# A nanobody against an OmpA family protein

The nanobody covers a largely hydrophobic surface on an OmpA family protein from Algoriphagus aquimarinus, formed by a helix near the N-terminus, a second helix and the neighbouring strands.

Target sequence: MVLVRKTVLDSLLSDSKVELYFAINESTLSDGERYKVAPIAEYLKKNPNVIVELVGFADNTGSVAYNLTLTEKRVAAVTKTLVDYYSIAPDRISVSNGGLIVRGRSKESVETDRKVEIRVLKK

Starting nanobody: QVQLVESGGGLVQAGGSLRLSCAASGYLGSLNVMGWYRQAPGKERELVAGINRESGRAYYADSVKGRFTISRDNAKNTVYLQMNSLKPEDTAVYYCAAFNIFDPENAYWGQGTQVTVSS

All structures and effects described here are computational predictions for the interface, with nothing measured. Numbering runs sequentially along each chain, without an antibody scheme. Each variant is built on and compared with the reference, the best design so far.

## The CDR1 edge and the CDR3 loop

When Ser30Asp is modeled, the complex is strongly destabilized. In the reference, Ser30 of CDR1 lies against target Ala38 and Pro39 and hydrogen-bonds to Glu42. The variant has no reliable pose, plausibly because a carboxylate here would face the like charge of that glutamate.

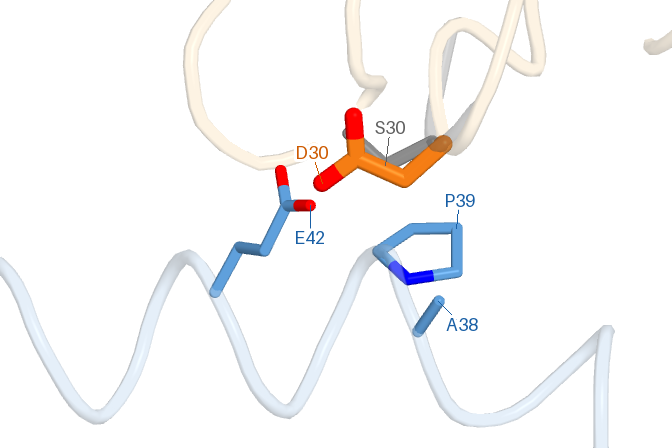
Ser30Asp laid onto the earlier pose near target Ala38, Pro39 and Glu42, with the old side chain gray, the new one orange and target residues blue. Here and below, any dashes link polar atoms that lie close in one sampled model; only those that persist from model to model count as bonds in the text.

After Ser55Thr + Asn106Phe, the predicted affinity is lower. Ser55 in CDR2 only grazes target Leu12, and Asn106 in CDR3 only grazes target Lys46. The variant cannot be placed with confidence, and these faint contacts do not explain the loss or assign it to either mutation.

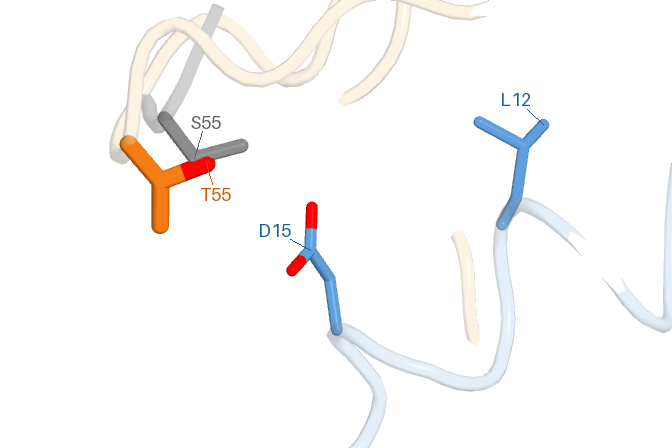
Ser55Thr with target Leu12 and Asp15.

Predicted affinity following Ile101Val turns out higher. Ile101 in CDR3 packs against target Leu9, Leu12 and Leu13, while valine keeps Leu12 and Leu13 and gives up Leu9. The shorter branched side chain may let the loop sit more comfortably on the helix. This variant becomes the reference.

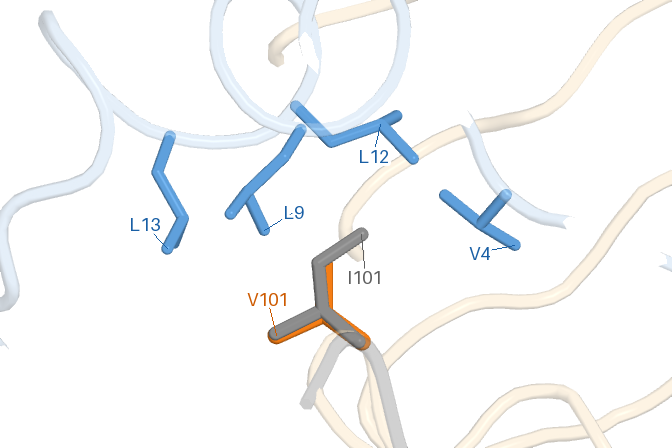
Ile101Val with target Val4, Leu9, Leu12 and Leu13.

The Pro104Ile mutation severely compromises predicted affinity. Pro104 in CDR3 rests on target Val4, and isoleucine reaches Leu9 as well. However, the nanobody shifts, and its Asn52 and Arg57 lose hydrogen bonds to the target backbone at Leu12 and Asp10, respectively. Proline's rigidity may matter more than the extra hydrophobic contact.

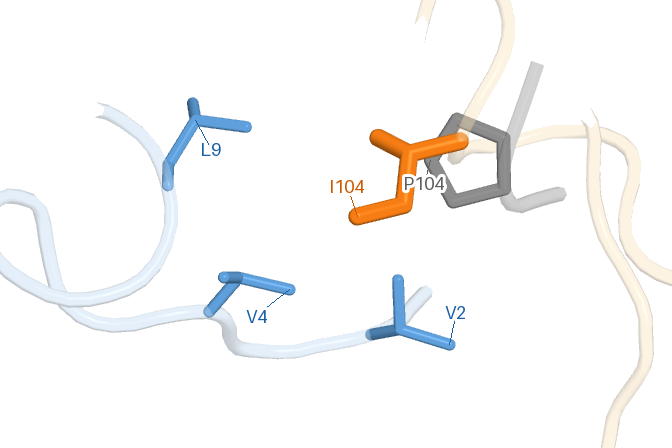
Pro104Ile with target Val2, Val4 and Leu9.

When Glu105Asp is modeled, the stability of the complex is essentially unaffected. Glu105 in CDR3 brushes target Val2, whereas aspartate forms a salt bridge with target Arg5, and nanobody Glu54 gains contact with target Tyr35. An ion pair at the rim may repay little more than the cost of displacing water. The reference keeps Glu105.

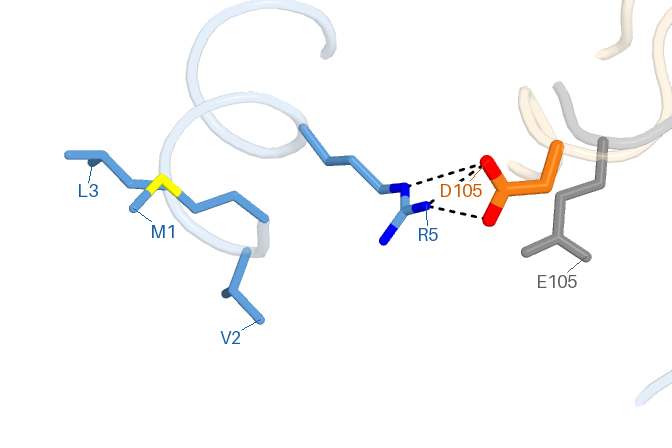
Glu105Asp with target Met1, Val2, Leu3 and Arg5.

## CDR2 and CDR3 across the helices

After Tyr59Ile + Pro104Ala, the predicted affinity is much lower. Tyr59 in CDR2 covers target Val8, Ser11 and Leu12, and Pro104 touches target Val4. No dependable pose emerges for the variant. Losing either the broad aromatic face or the proline's constraint could be responsible.

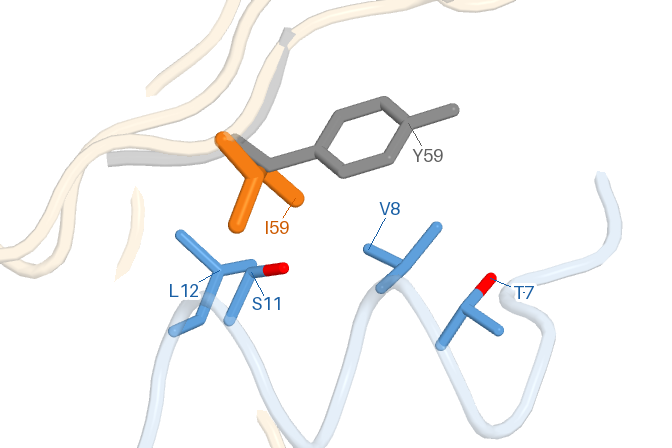
Tyr59Ile laid onto the earlier pose with target Thr7, Val8, Ser11 and Leu12.

Predicted affinity following Gly50Pro + Ser55Ala turns out lower. Both CDR2 residues originally just skim target Leu12. Now Pro50 packs against it and Ala55 against target Asp15. In the shifted pose, nanobody Asn52 hydrogen-bonds to target Ser16 and nanobody Arg57 forms a salt bridge with Asp15. CDR1 pays for the move, as Ser30 and Asn32 leave target Pro39 and Val33 leaves Leu12. The gains apparently fail to cover those losses.

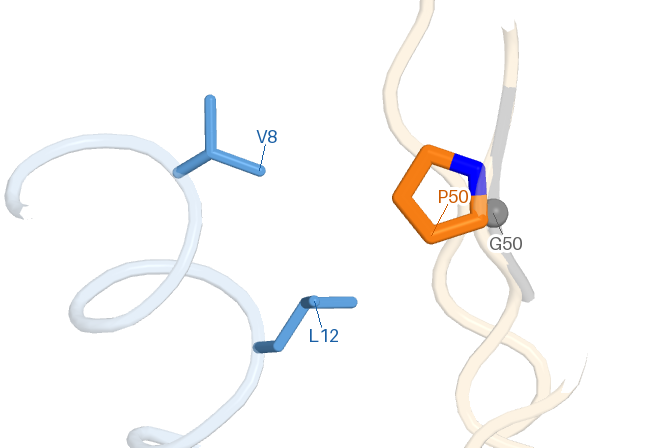
Gly50Pro with target Val8 and Leu12, the old binder laid onto the new pose.

The Phe102Gly mutation sharply compromises predicted affinity. Phe102 in CDR3 sits among target Leu13, Val18, Pro39, Ile40 and Tyr43, bridging the helices. With glycine, no convincing pose is found. Removing the ring presumably leaves this hydrophobic pocket empty and also loosens the loop.

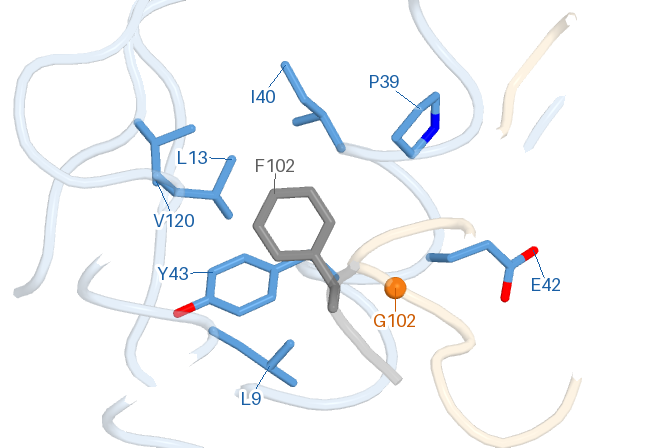
Phe102Gly with target Leu9, Leu13, Pro39, Ile40, Glu42, Tyr43 and Val120.

## CDR1 and CDR2 around target Leu12 and Asp15

When Val33Ile + Ser55Thr is modeled, the complex is stabilized. Ile33 in CDR1 packs on target Leu12 as valine did, while Thr55 trades a glancing contact with Leu12 for packing and a hydrogen bond with target Asp15. The pose moves: nanobody Asn52 exchanges its bond to the Leu12 backbone for bonds to target Asp15 and Ser16, and framework Leu47 reaches target Leu9. Nanobody Ser30 and Asn32 again leave target Pro39, but this time position 33 keeps hold of Leu12, which may explain the different balance. Neither mutation can be credited alone, and both enter the reference.

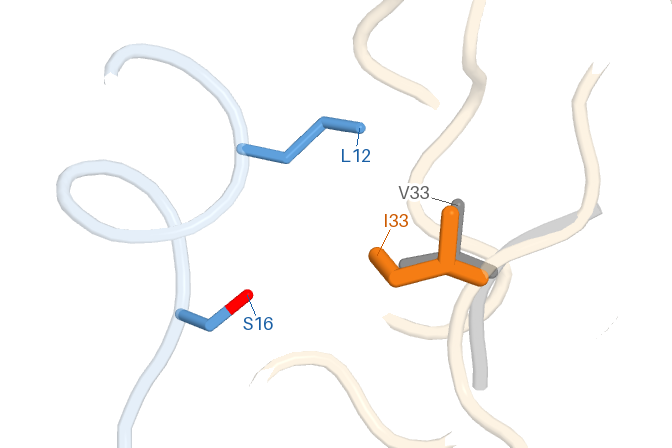
Val33Ile with target Leu12 and Ser16, the old binder laid onto the new pose.

After Ser30Asp on this reference, the predicted affinity is higher. Ser30 now has no stable partner on the target, and aspartate only brushes target Pro39, so contacts do not explain the gain. The earlier penalty may have vanished because position 30 no longer engages target Glu42. The same mutation can thus have opposite effects in different poses. Asp30 is carried forward.

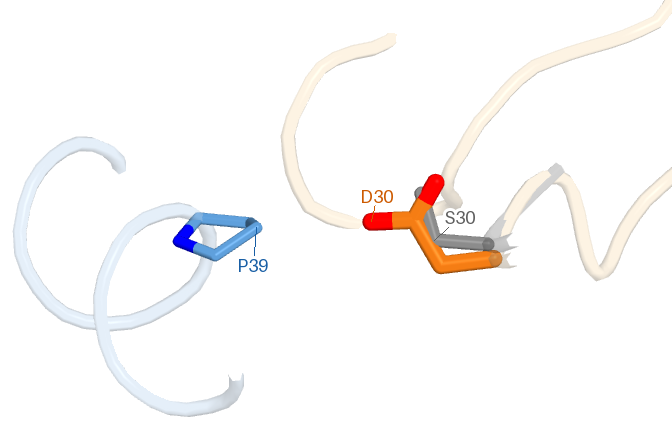
Ser30Asp with target Pro39.

Predicted affinity following Ile33Val + Val101Ile turns out far lower. In the reference, Ile33 and Val101 both pack on target Leu12, and Val101 also meets Leu13. Restoring the starting residues leaves the pose uncertain. That pair is tolerated in the starting design, so it probably conflicts with the mutations adopted since.

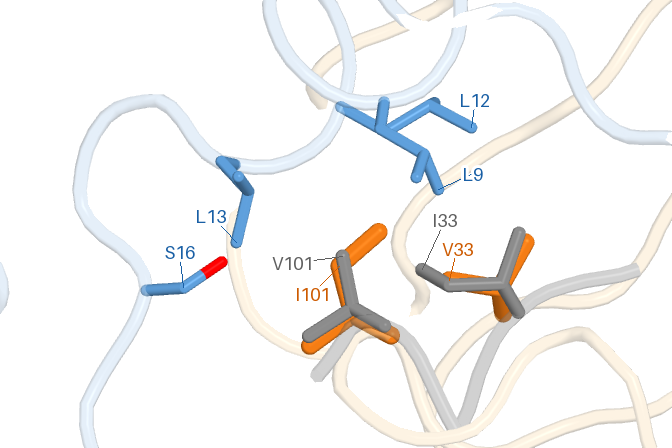
Val101Ile and Ile33Val with target Leu9, Leu12, Leu13 and Ser16.

The Ile33Arg mutation greatly compromises predicted affinity. Arginine abandons the packing on target Leu12 and makes only marginal contact with target Asp15. The nanobody moves, bringing its Phe102 against target Ser16, while its Asn52 loses hydrogen bonds to Ser16 and the Asp15 backbone and its Thr55 loses the bond to Asp15. A long, charged side chain seems ill suited to this nonpolar spot, even with an acid nearby.

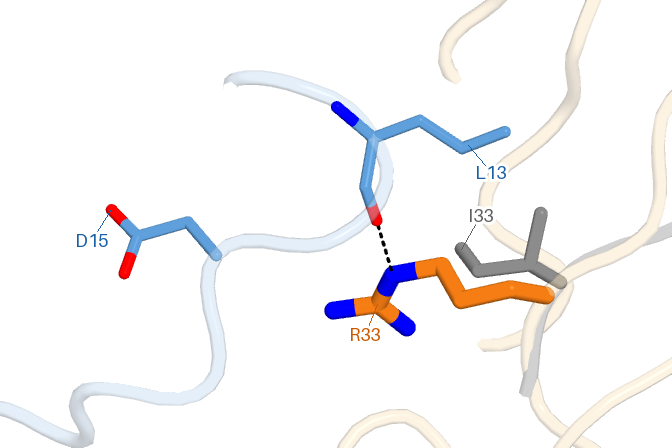
Ile33Arg with target Leu13 and Asp15, the old binder laid onto the new pose.

When Leu28Ile + Thr55Ser is modeled, the complex is about as stable as before. Position 28 in CDR1 makes no lasting target contact with either residue. Ser55 loses threonine's packing against target Asp15 but keeps the hydrogen bond, suggesting that the hydroxyl matters more than the methyl in this pose. The reference stays as it is.

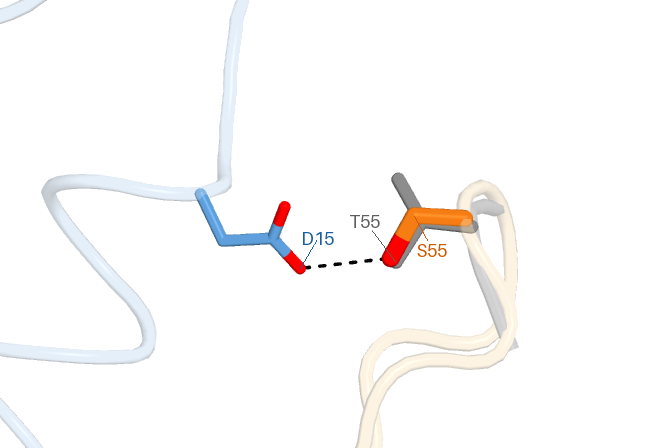
Thr55Ser with target Asp15.

After Gly50Ser + Tyr59His, the predicted affinity is much lower. Position 50 remains at the fringe of target Leu12. Tyr59 packs on target Ser11, Leu12 and Asp15 and hydrogen-bonds to Asp15, whereas histidine reaches only Val8. Nanobody Leu47 and Phe99 also lose target Leu9, and nanobody Asn52 loses its bond to the Asp15 backbone. The smaller ring is a likely cause, though a contribution from Ser50 cannot be excluded.

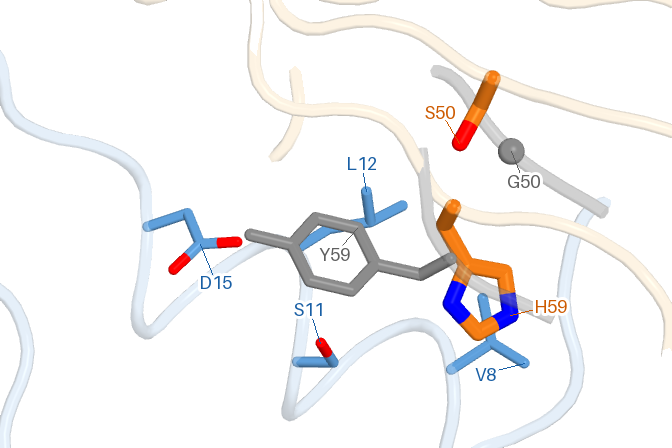
Tyr59His and Gly50Ser with target Val8, Ser11, Leu12 and Asp15.

## The pocket between the helices

Predicted affinity following Asp30Val + Phe102Tyr turns out far lower. Asp30 hardly touches target Pro39, while Phe102 is enclosed by target Leu13, Val18, Pro39, Ile40, Tyr43 and Val120. The variant has no trustworthy pose. Burying a hydroxyl there could be costly, but the favorable Asp30 is removed at the same time.

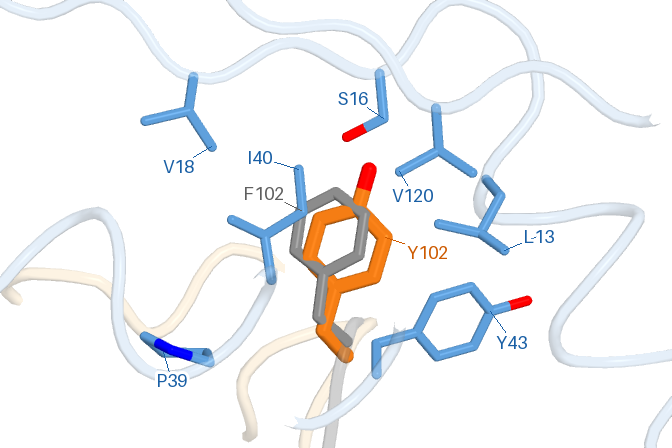
Phe102Tyr with target Leu13, Ser16, Val18, Pro39, Ile40, Tyr43 and Val120.

The Phe102Ser mutation heavily compromises predicted affinity. Serine contacts target Val18 and Lys36 and loses the rest of the pocket. As with glycine, the likely problem is too little nonpolar bulk to fill it.

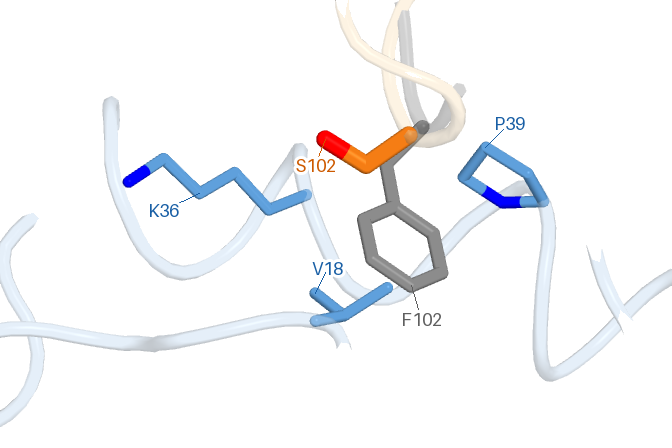
Phe102Ser with target Val18, Lys36 and Pro39, the old binder laid onto the new pose.

When Tyr59Phe + Phe102Leu is modeled, the complex is strongly destabilized. Phe59 lacks the hydroxyl available to bond with target Asp15, and Leu102 replaces the flat ring in the pocket with a smaller, branched group. The variant's placement is too uncertain to show contacts, and either change could account for the loss.

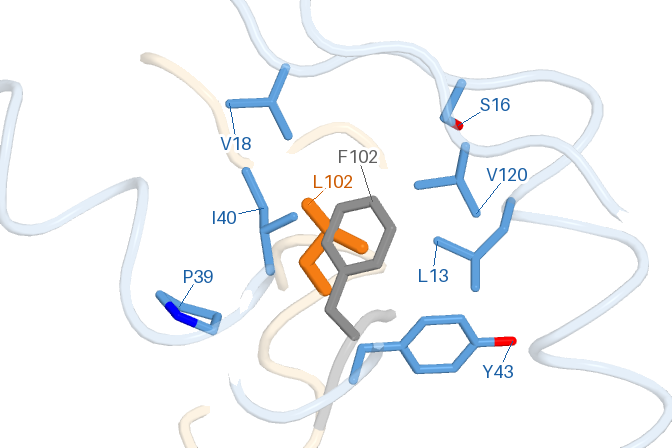
Phe102Leu with target Leu13, Ser16, Val18, Pro39, Ile40, Tyr43 and Val120.

## The whole interface

The best design carries Ser30Asp + Val33Ile + Ser55Thr + Ile101Val. Its interface is confidently modeled, and its predicted affinity is far above that of the starting nanobody.

Final nanobody: QVQLVESGGGLVQAGGSLRLSCAASGYLGDLNIMGWYRQAPGKERELVAGINRETGRAYYADSVKGRFTISRDNAKNTVYLQMNSLKPEDTAVYYCAAFNVFDPENAYWGQGTQVTVSS

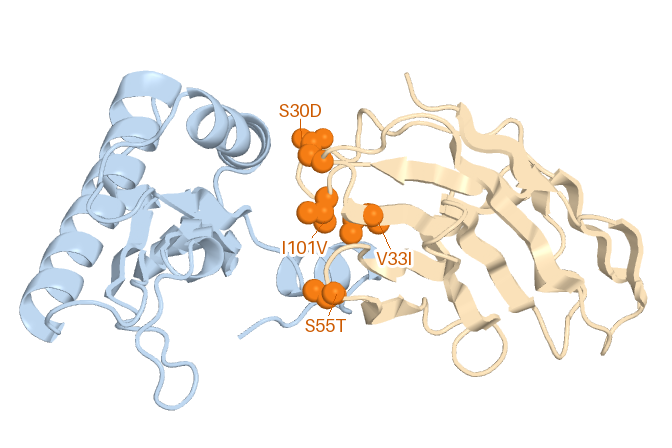
The final complex, with the target pale blue, the nanobody pale orange and side chains that differ from the start as orange spheres.

The predictions favor a phenylalanine at nanobody position 102, filling the pocket between the target's helices. Along the N-terminal helix they favor compact hydrophobic side chains, with nanobody Ile33 and Val101 on target Leu12, and nanobody Leu47, Phe99 and Pro104 on target Leu9. Target Asp15 is the polar anchor, taking hydrogen bonds from nanobody Asn52, Tyr59 and a small hydroxyl side chain at 55, and a salt bridge from nanobody Arg57. Aspartate at nanobody position 30 is favored only once that position has left target Glu42.

The predictions argue against small residues at 102 and arginine at 33. Every variant replacing Tyr59 or Pro104 also fares worse, although Tyr59 is only ever changed alongside another residue. An added contact is no guarantee of improvement, especially when it comes with a shift that pulls other loops off the target.